# Fitting a minibinder to the surface of DsbE

The binder covers a patch made mostly of loops, where a tryptophan lies between an arginine-bearing segment and a stretch of accessible backbone. This surface belongs to a putative thiol:disulfide interchange protein, DsbE, from Oceanospirillaceae.

Target sequence: MPIFKPSSFSRFFIWPSLSLLTLALTPGYAQVFAQADSPIAPNAEITLPLVLEAAKTGQEMSLKDYEGHTLLVDFWASWCGPCRASFPWMNKMQAKYKDENFKVVAINLDVRPELAYAFLEQIPAEFDVLLDEKAELPDAYNVIGMPTSYLIDKEGRLRAQHIGFHDSKLDEYEAGIKALLAE

Starting binder, 73 residues: MDKVDELVELLYENGFAEILGSEAEFDREDIESFVKYQEPDEDFLDYYKEYVSDESAEEIYDLHFEAQEEVRQ

Computed backbone of the complex, before any changes:
């Protein structure tokens, strides 16, 4: 006699995998790379002049000067159309999280700083802007599109990358910030 | 003349600032920065078609991909 109990037990046994897949799709896991797999951000010691009001520069700053903060590092240029849309959003993020050890730092790639100043007169930044006339950081980060942003954690590790700026992804961008702040 | 330089000249001659909808004045070195750090996309093809013939726009767009390949070598 064949031994069959083919009904309830088999169906019950087969479905544990679906529960694991559902858990793997949580927003927290999709927003940032795991810390253990994340490299140290390249060339954090490179110093660049900080833009001040009235189109002047101040002290030299490096990304290492922001050590201990969660950083949103944004690469931009005056010829970058989508950068006009990203700046108001970055202003909101800086204001929203300023008391949570969060900084936005925008790296300008224009070879002539007067182009950056003209852009900033039209689209003010409420965050630090550093001038990188020699493109030292974008080459080290292998920037291939504008804008490109990186999330850097408190230990200086690259945890996320966003190429371009898309209004449909704003909640995703912010979720990555919140995930790192909660660490 | 490499592909980057060829594209820079074409963009300069065709009014790069107008293509971007920008009031800034860009010299060739500024345009070279764009060529190196901005991948081409469908939005740029549409922009090119607004300012030059469709045939020229396709040629510039194809050259942009070639210039990007050169940059990554």
């Amino acid at each position: 006699m064949p031994i069959f109990k083919p009904s309830s037990f088999s169906r019950f046994f087969i479905w544990p995998s679906l529960s694991l897949l559902t858990l793997a799709l949580t927003p927290g896991y999709a927003q940032v790379f795991a810390q253990a797999d994340s490299p140290i951000a390249p060339n954090a010691e490179i110093t660049l002049p900080l833009v001040l009001e009235a189109a002047k520069t101040g002290q030299e700053m490096s990304l290492k000067d922001y050590e201990g903060h969660t950083l949103l590092v944004d690469f931009w240029a005056s010829w970058c159309g989508p950068c006009r849309a990203s700046f108001p959003w970055m202003n909101k993020m800086q204001a929203k999280y300023k008391d949570e050890n969060f900084k936005v730092v925008a790296i300008n790639l224009d070879v002539r700083p007067e182009l950056a100043y003209a852009f900033l007169e039209q689209i003010p930044a409420e965050f630090d802007v550093l001038l990188d006339e020699k493109a030292e950081l974008p080459d080290a980060y292998n920037v291939i599109g504008m804008p490109t942003s990186y999330l850097i954690d408190k230990e200086g590790r690259l945890r996320a990358q966003h190429i371009g700026f898309h209004d449909s992804k704003l909640d995703e961008y912010e979720a990555g910030i919140k995930a790192l702040l909660a660490e | 003349m490499d592909k980057v330089d060829e594209l820079v000249e074409l963009l300069y001659e065709n009014g790069f600032a107008e293509i971007l909808g920008s009031e800034a004045e860009f010299d060739r070195e500024d345009i070279e920065s764009f060529v190196k750090y901005q991948e081409p996309d469908e939005d740029f093809l549409d922009y090119y078609k607004e300012y030059v013939s469709d045939e020229s726009a396709e040629e510039i767009y194809d050259l942009h991909f070639e210039a990007q390949e050169e940059v990554r070598q």

At the outset, binder residues F16, L20, F26, F34, Y37 and Q38 gather around target W79. The binder's D27 and D30 form salt bridges with target R112, while its Y37 and E39 pair backbone to backbone with target G145 and I144.

Every structure and every change in binding here is predicted rather than measured. Each design is made from the best one so far, called the parent, and compared with it.

## Around the target's W79 and I144

Binder L20, in helix 2, rests against target W79, and the loop residue F26 touches both W79 and L115. What verdict would you give L20M/F26Y?

Favourable: predicted binding goes up, and this becomes the parent. Both new side chains keep the old contacts in a shifted pose, and Y26 adds hydrogen bonds to target S78 and the backbone of W79. Flexible methionine may fit the tryptophan better, or the hydroxyl may help, but this design cannot separate the two.

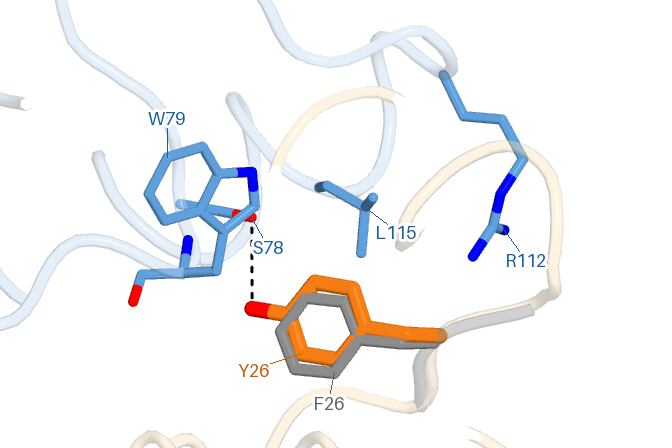
F26Y beside target S78, W79, R112 and L115, with the old side chain gray, the new one orange and target residues blue. Dashes in these pictures mark polar contacts in a single prediction; the text follows the consensus of the predictions, so the two can differ.

Binder M20 lies on target W79, while E39 touches target I144 and bonds to its backbone. Which word fits the binding of M20L/E39M, stronger or weaker?

Much weaker, by prediction, so the parent stays. L20 and M39 keep the same partners, although binder Y26 loses its hydrogen bonds. The contacts do not readily explain so large a drop.

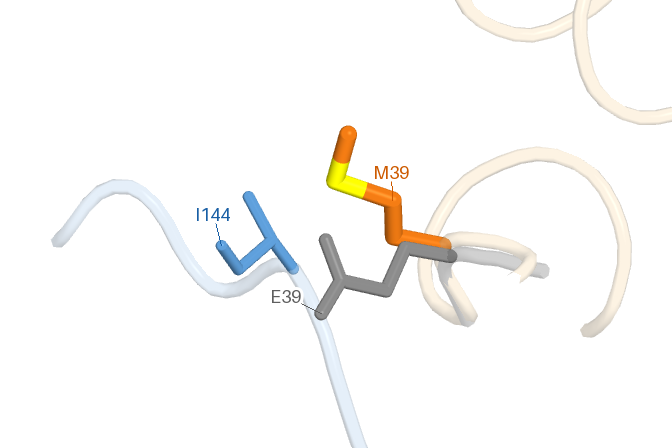
E39M next to target I144.

## The R112 side and the body of the binder

Binder E25 makes a backbone hydrogen bond to target R112, and D30 pairs with that arginine's charge while touching L115. Does E25W/D30Y improve on the parent?

No, computed binding declines sharply. W25 only grazes target W79, Y30 lies against W79 and L115, and neither holds R112. The pose shifts, taking binder F16 and M20 off W79. The large rings seem a poor trade for the polar links to the arginine.

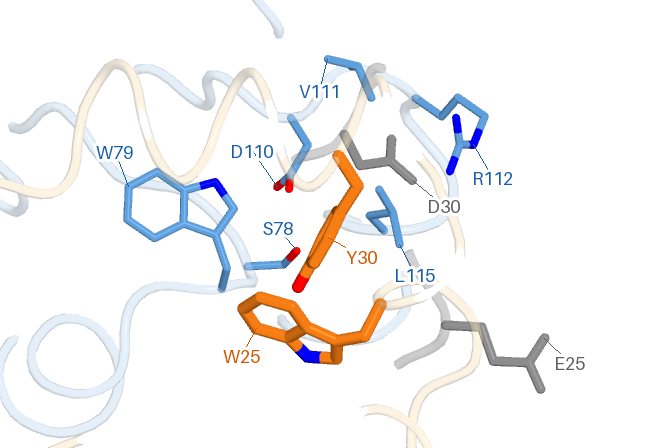
E25W and D30Y among target S78, W79, D110, V111, R112 and L115.

Binder V52 sits in a loop and has no lasting contact with the target. Would swapping the parent for V52L be a step forward?

Yes, an improvement is predicted, and L52 is carried forward. Leucine makes no stable target contact either, so the interface offers no explanation. It might pack better within the binder itself.

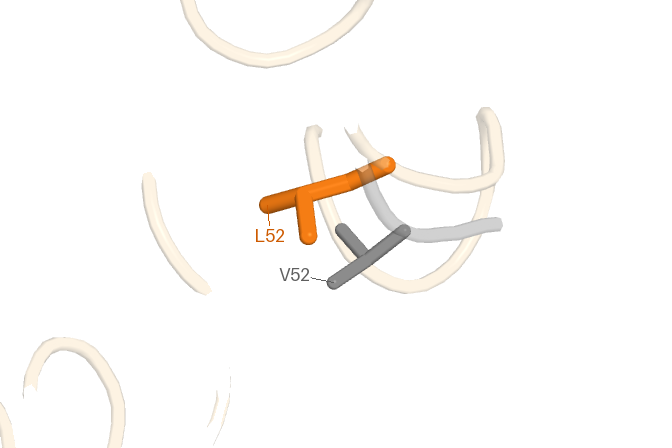
V52L, with no target residue close enough to be drawn.

## The side chains surrounding W79

Binder F16 in helix 2 and F34 in helix 3 both press on target W79. Does F16Y/F34M cost us anything?

Yes, a great deal of predicted binding is lost. Both replacements still touch W79, and Y16 even bonds to its backbone, but binder M20 loses its contact there. One possibility is that accommodating a hydroxyl in this nonpolar cluster costs more than the hydrogen bond repays.

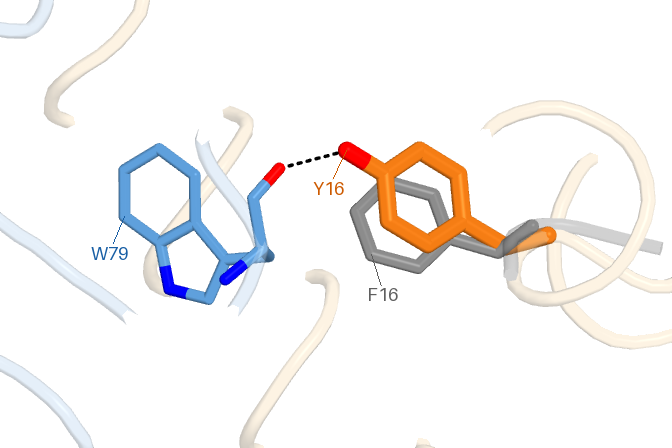
F16Y against target W79.

Binder M20 and the loop residue Q38 also meet target W79, and Q38 touches G145 and bonds to the backbone of M146. What happens when the binder carries M20F/Q38F?

Binding is expected to deteriorate badly. The complex cannot be modelled with confidence, so there are no new contacts to read. Phenylalanine cannot supply glutamine's side-chain hydrogen bonds, and the added rings may crowd the site.

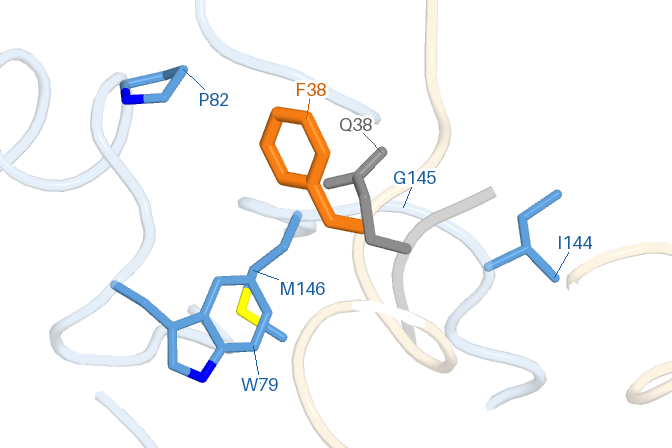
Q38F with target W79, P82, I144, G145 and M146.

## The aspartates facing R112

In the parent, M20 contacts target W79, and D30 in helix 3 forms its salt bridge with R112 beside L115. How would you judge M20F/D30M?

Very unfavourable: predicted binding falls steeply. F20 sits on W79 and M30 on W79 and L115, but the salt bridge is gone and binder F16 leaves the tryptophan. Extra nonpolar contact apparently fails to cover those losses, though either mutation could be responsible.

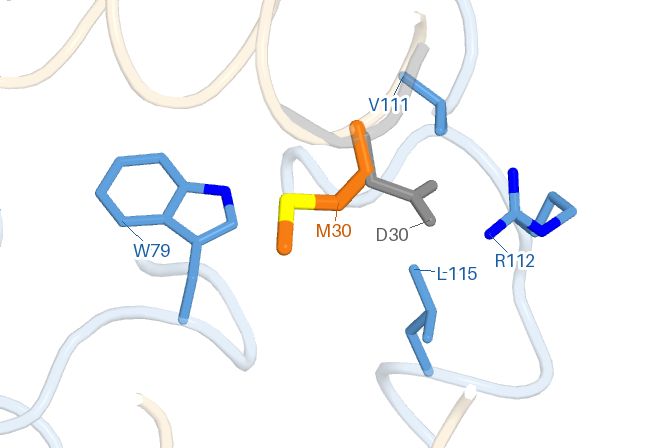
D30M near target W79, V111, R112 and L115.

D30N/E39V changes that same partner of target R112, along with the glutamate lying against target I144. Is binding stronger or weaker?

Far weaker in the prediction. V39 preserves the packing and backbone bond with I144, whereas N30 merely brushes R112 and its neighbours. Asparagine is nearly the shape of aspartate, which suggests that the charge matters, although valine may share the blame.

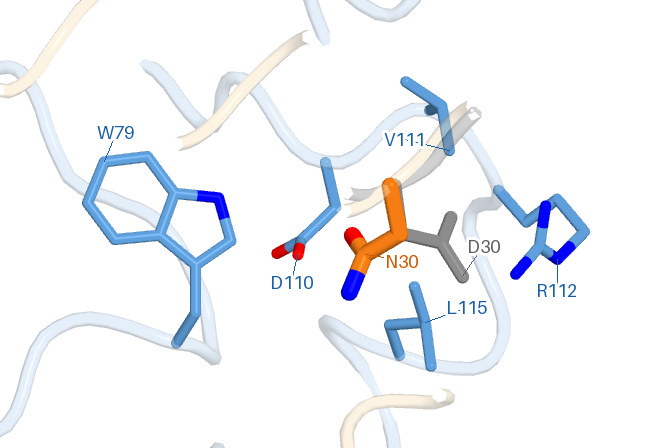
D30N with target W79, D110, V111, R112 and L115.

In the binder loop before helix 3, S22 skims target S78 and R84, and D27 forms a salt bridge with R112. Can you tell whether S22N/D27I binds better than the parent?

It does not: modelled binding declines, and the parent stands. In a shifted pose, N22 only lightly meets target S78, L115 and A118, while I27 leans on R112 with no charge to offer. The missing salt bridge is a plausible cause.

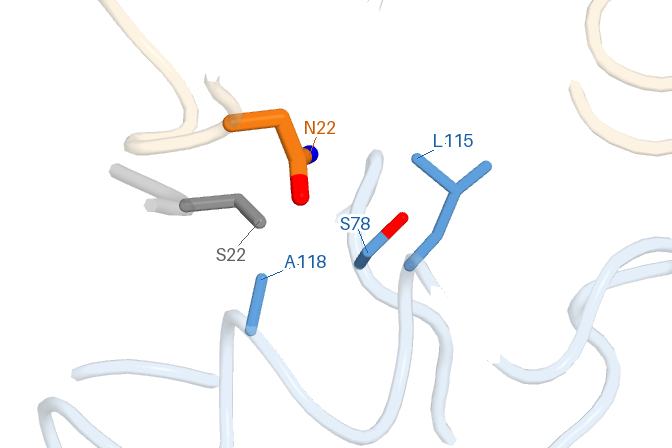
S22N near target S78, L115 and A118, with the old binder laid onto the new pose.

## Helix 3 and the loop that follows

Binder E39 lies against target I144, their backbones joined by a hydrogen bond. Would reversing its charge with E39R give us a better binder?

No, it is predicted to be a lateral change, and E39 stays. R39 makes the same contacts, probably because neither backbone pairing nor contact with isoleucine requires a particular charge.

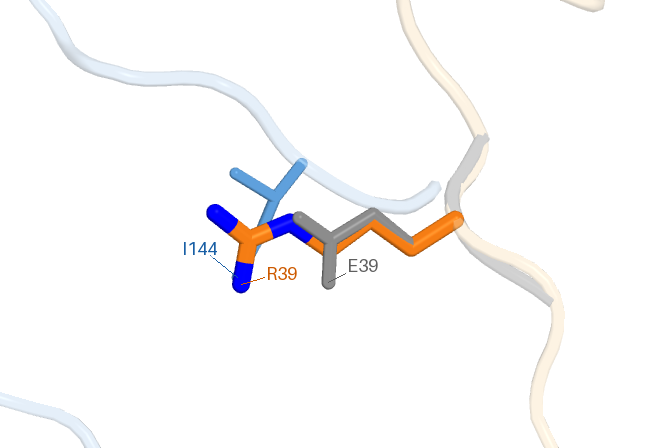
E39R beside target I144.

Now consider binder F34 alone, with its ring against target W79. Is there a price for F34M?

No, computed binding holds, though without a gain the parent is unchanged. M34 still touches W79, so a flexible nonpolar chain seems able to stand in for the ring. This points to F16Y as the likely trouble in F16Y/F34M.

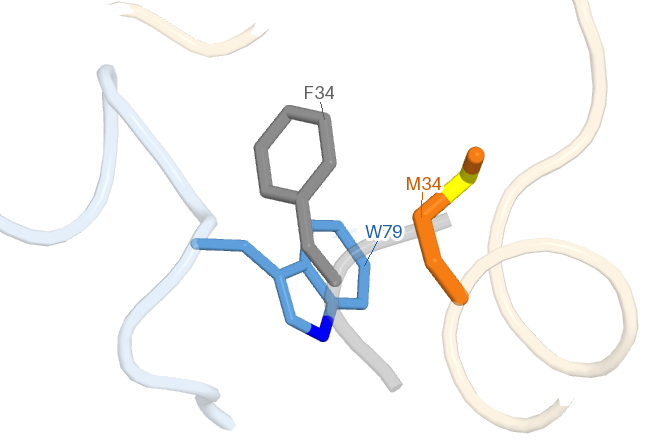
F34M against target W79.

Binder S33 hydrogen bonds to the backbone of target L109, while its neighbour F34 rests on W79. What becomes of binding with S33R/F34M?

It is predicted to improve, and both mutations enter the parent. The pose shifts, with M34 still on W79. R33 keeps the bond to L109, reaches the backbone of target E133 and lies along V111. Since F34M alone is neutral, the credit probably goes to arginine, whose long chain offers both packing and hydrogen bond donors.

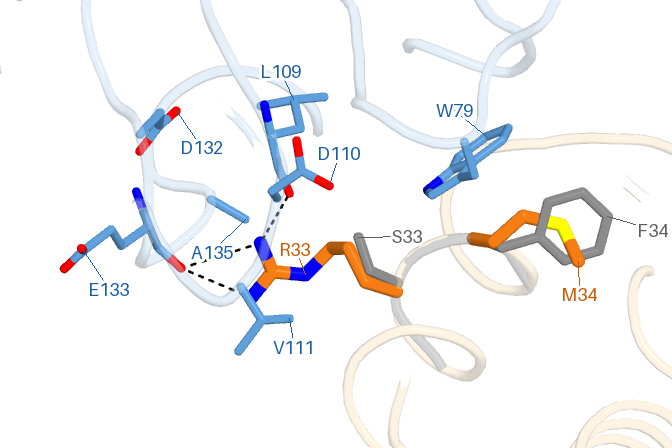
S33R and F34M with target W79, L109, D110, V111, D132, E133 and A135.

## From W79 to the edges of the patch

Binder F16 touches target W79, and E39 pairs with target I144. What is your verdict on F16Y/E39R?

Strongly unfavourable: predicted binding drops a long way. The pose moves, yet Y16 and R39 keep the same partners, so the contacts explain little. E39R is neutral in the previous parent, which again casts suspicion on a hydroxyl at position 16.

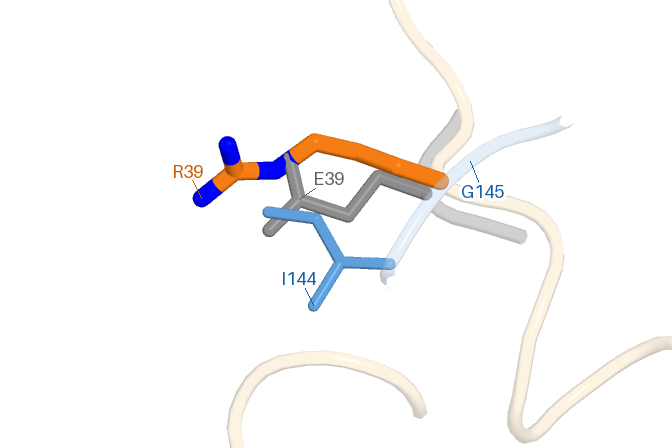
E39R alongside target I144 and G145.

Binder Y26 covers target W79 and L115 and hydrogen bonds to S78 and the W79 backbone. Does going back with Y26F make binding stronger or weaker?

Neither: the two are predicted to be about equal, and Y26 is kept. F26 gives up the hydrogen bonds but nestles against S78, W79 and L115 in a shifted pose. The ring appears to matter more than the hydroxyl, hinting that L20M contributes to the gain from L20M/F26Y.

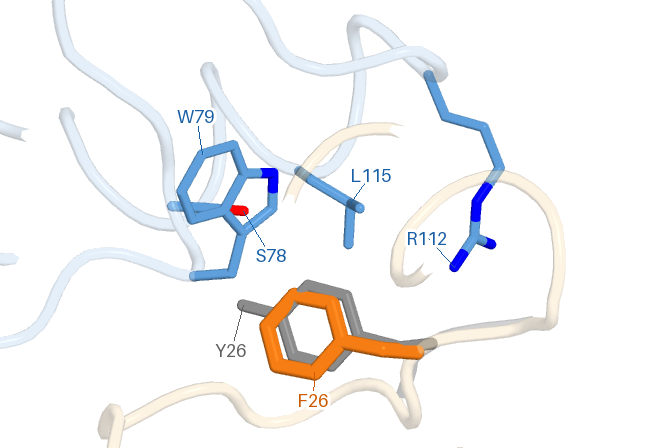
Y26F beside target S78, W79, R112 and L115.

Binder Q38 touches target W79 and G145 and bonds to the M146 backbone, while Y47 in helix 4 just reaches target P82. Is Q38M/Y47F an advance on the parent?

No, predicted binding declines. M38 retains only W79, F47 has no persistent contact, and the altered pose breaks the salt bridge between binder D27 and target R112. Losing glutamine's amide may remove an anchor, although neither mutation is tested alone.

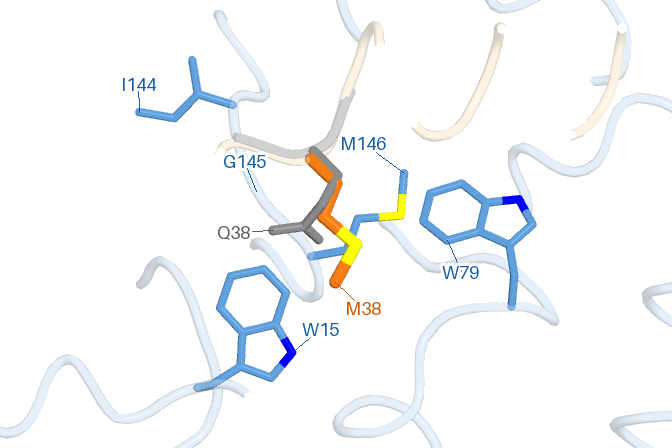
Q38M with target W15, W79, I144, G145 and M146, the old binder laid onto the new pose.

Binder A24, in a loop, makes glancing contact with target L115, as E29 in helix 3 does with V111. Would we do better by adopting A24M/E29S?

No, the prediction is a sideways move, and the parent remains. M24 settles on target E114 and L115, and S29 stays at the fringe of V111. As the pose shifts, binder Y26 loses its bond to W79 and Q38 slips off that residue, so gains and losses may cancel.

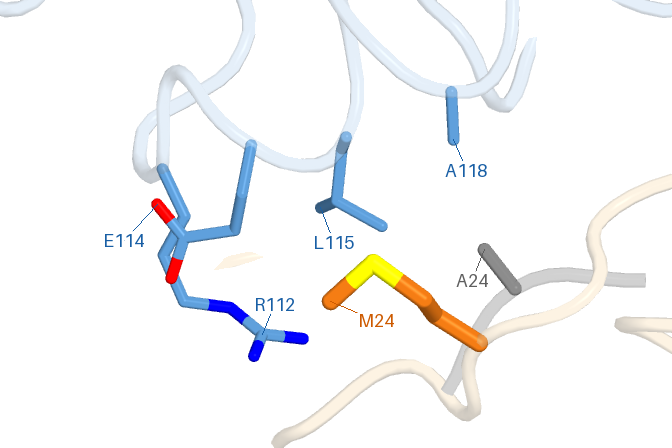
A24M near target R112, E114, L115 and A118.

## The interface as a whole

The best design carries L20M/F26Y/S33R/F34M/V52L. It is predicted to bind far better than the starting binder, and its interface is modelled with confidence.

Final sequence: MDKVDELVELLYENGFAEIMGSEAEYDREDIERMVKYQEPDEDFLDYYKEYLSDESAEEIYDLHFEAQEEVRQ

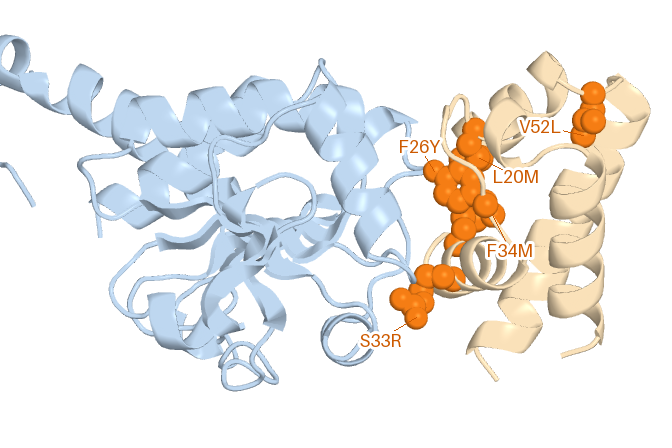
The whole final complex, with the target pale blue, the binder pale orange and side chains that differ from the start as orange spheres.

What does this target want? The predictions favour nonpolar side chains around its W79: phenylalanine at binder position 16, methionine at 20, phenylalanine or tyrosine at 26, and phenylalanine or methionine at 34. Nearby, they favour aspartates at 27 and 30 facing target R112, arginine at 33 reaching the L109 and E133 backbones, and glutamine at 38 bonding to M146. Binder Y37, never varied, touches target A135, P138, D139 and V143 and pairs with G145. Position 39 holds target I144 with either glutamate or arginine, and leucine is preferred to valine at 52, away from the interface.

The predictions argue against tyrosine at 16, phenylalanine at 20, removing the charge at 27 or 30, and a nonpolar residue at 38, though each warning rests on paired mutations. They also caution against trusting an added hydrogen bond or contact until you have checked what it displaces.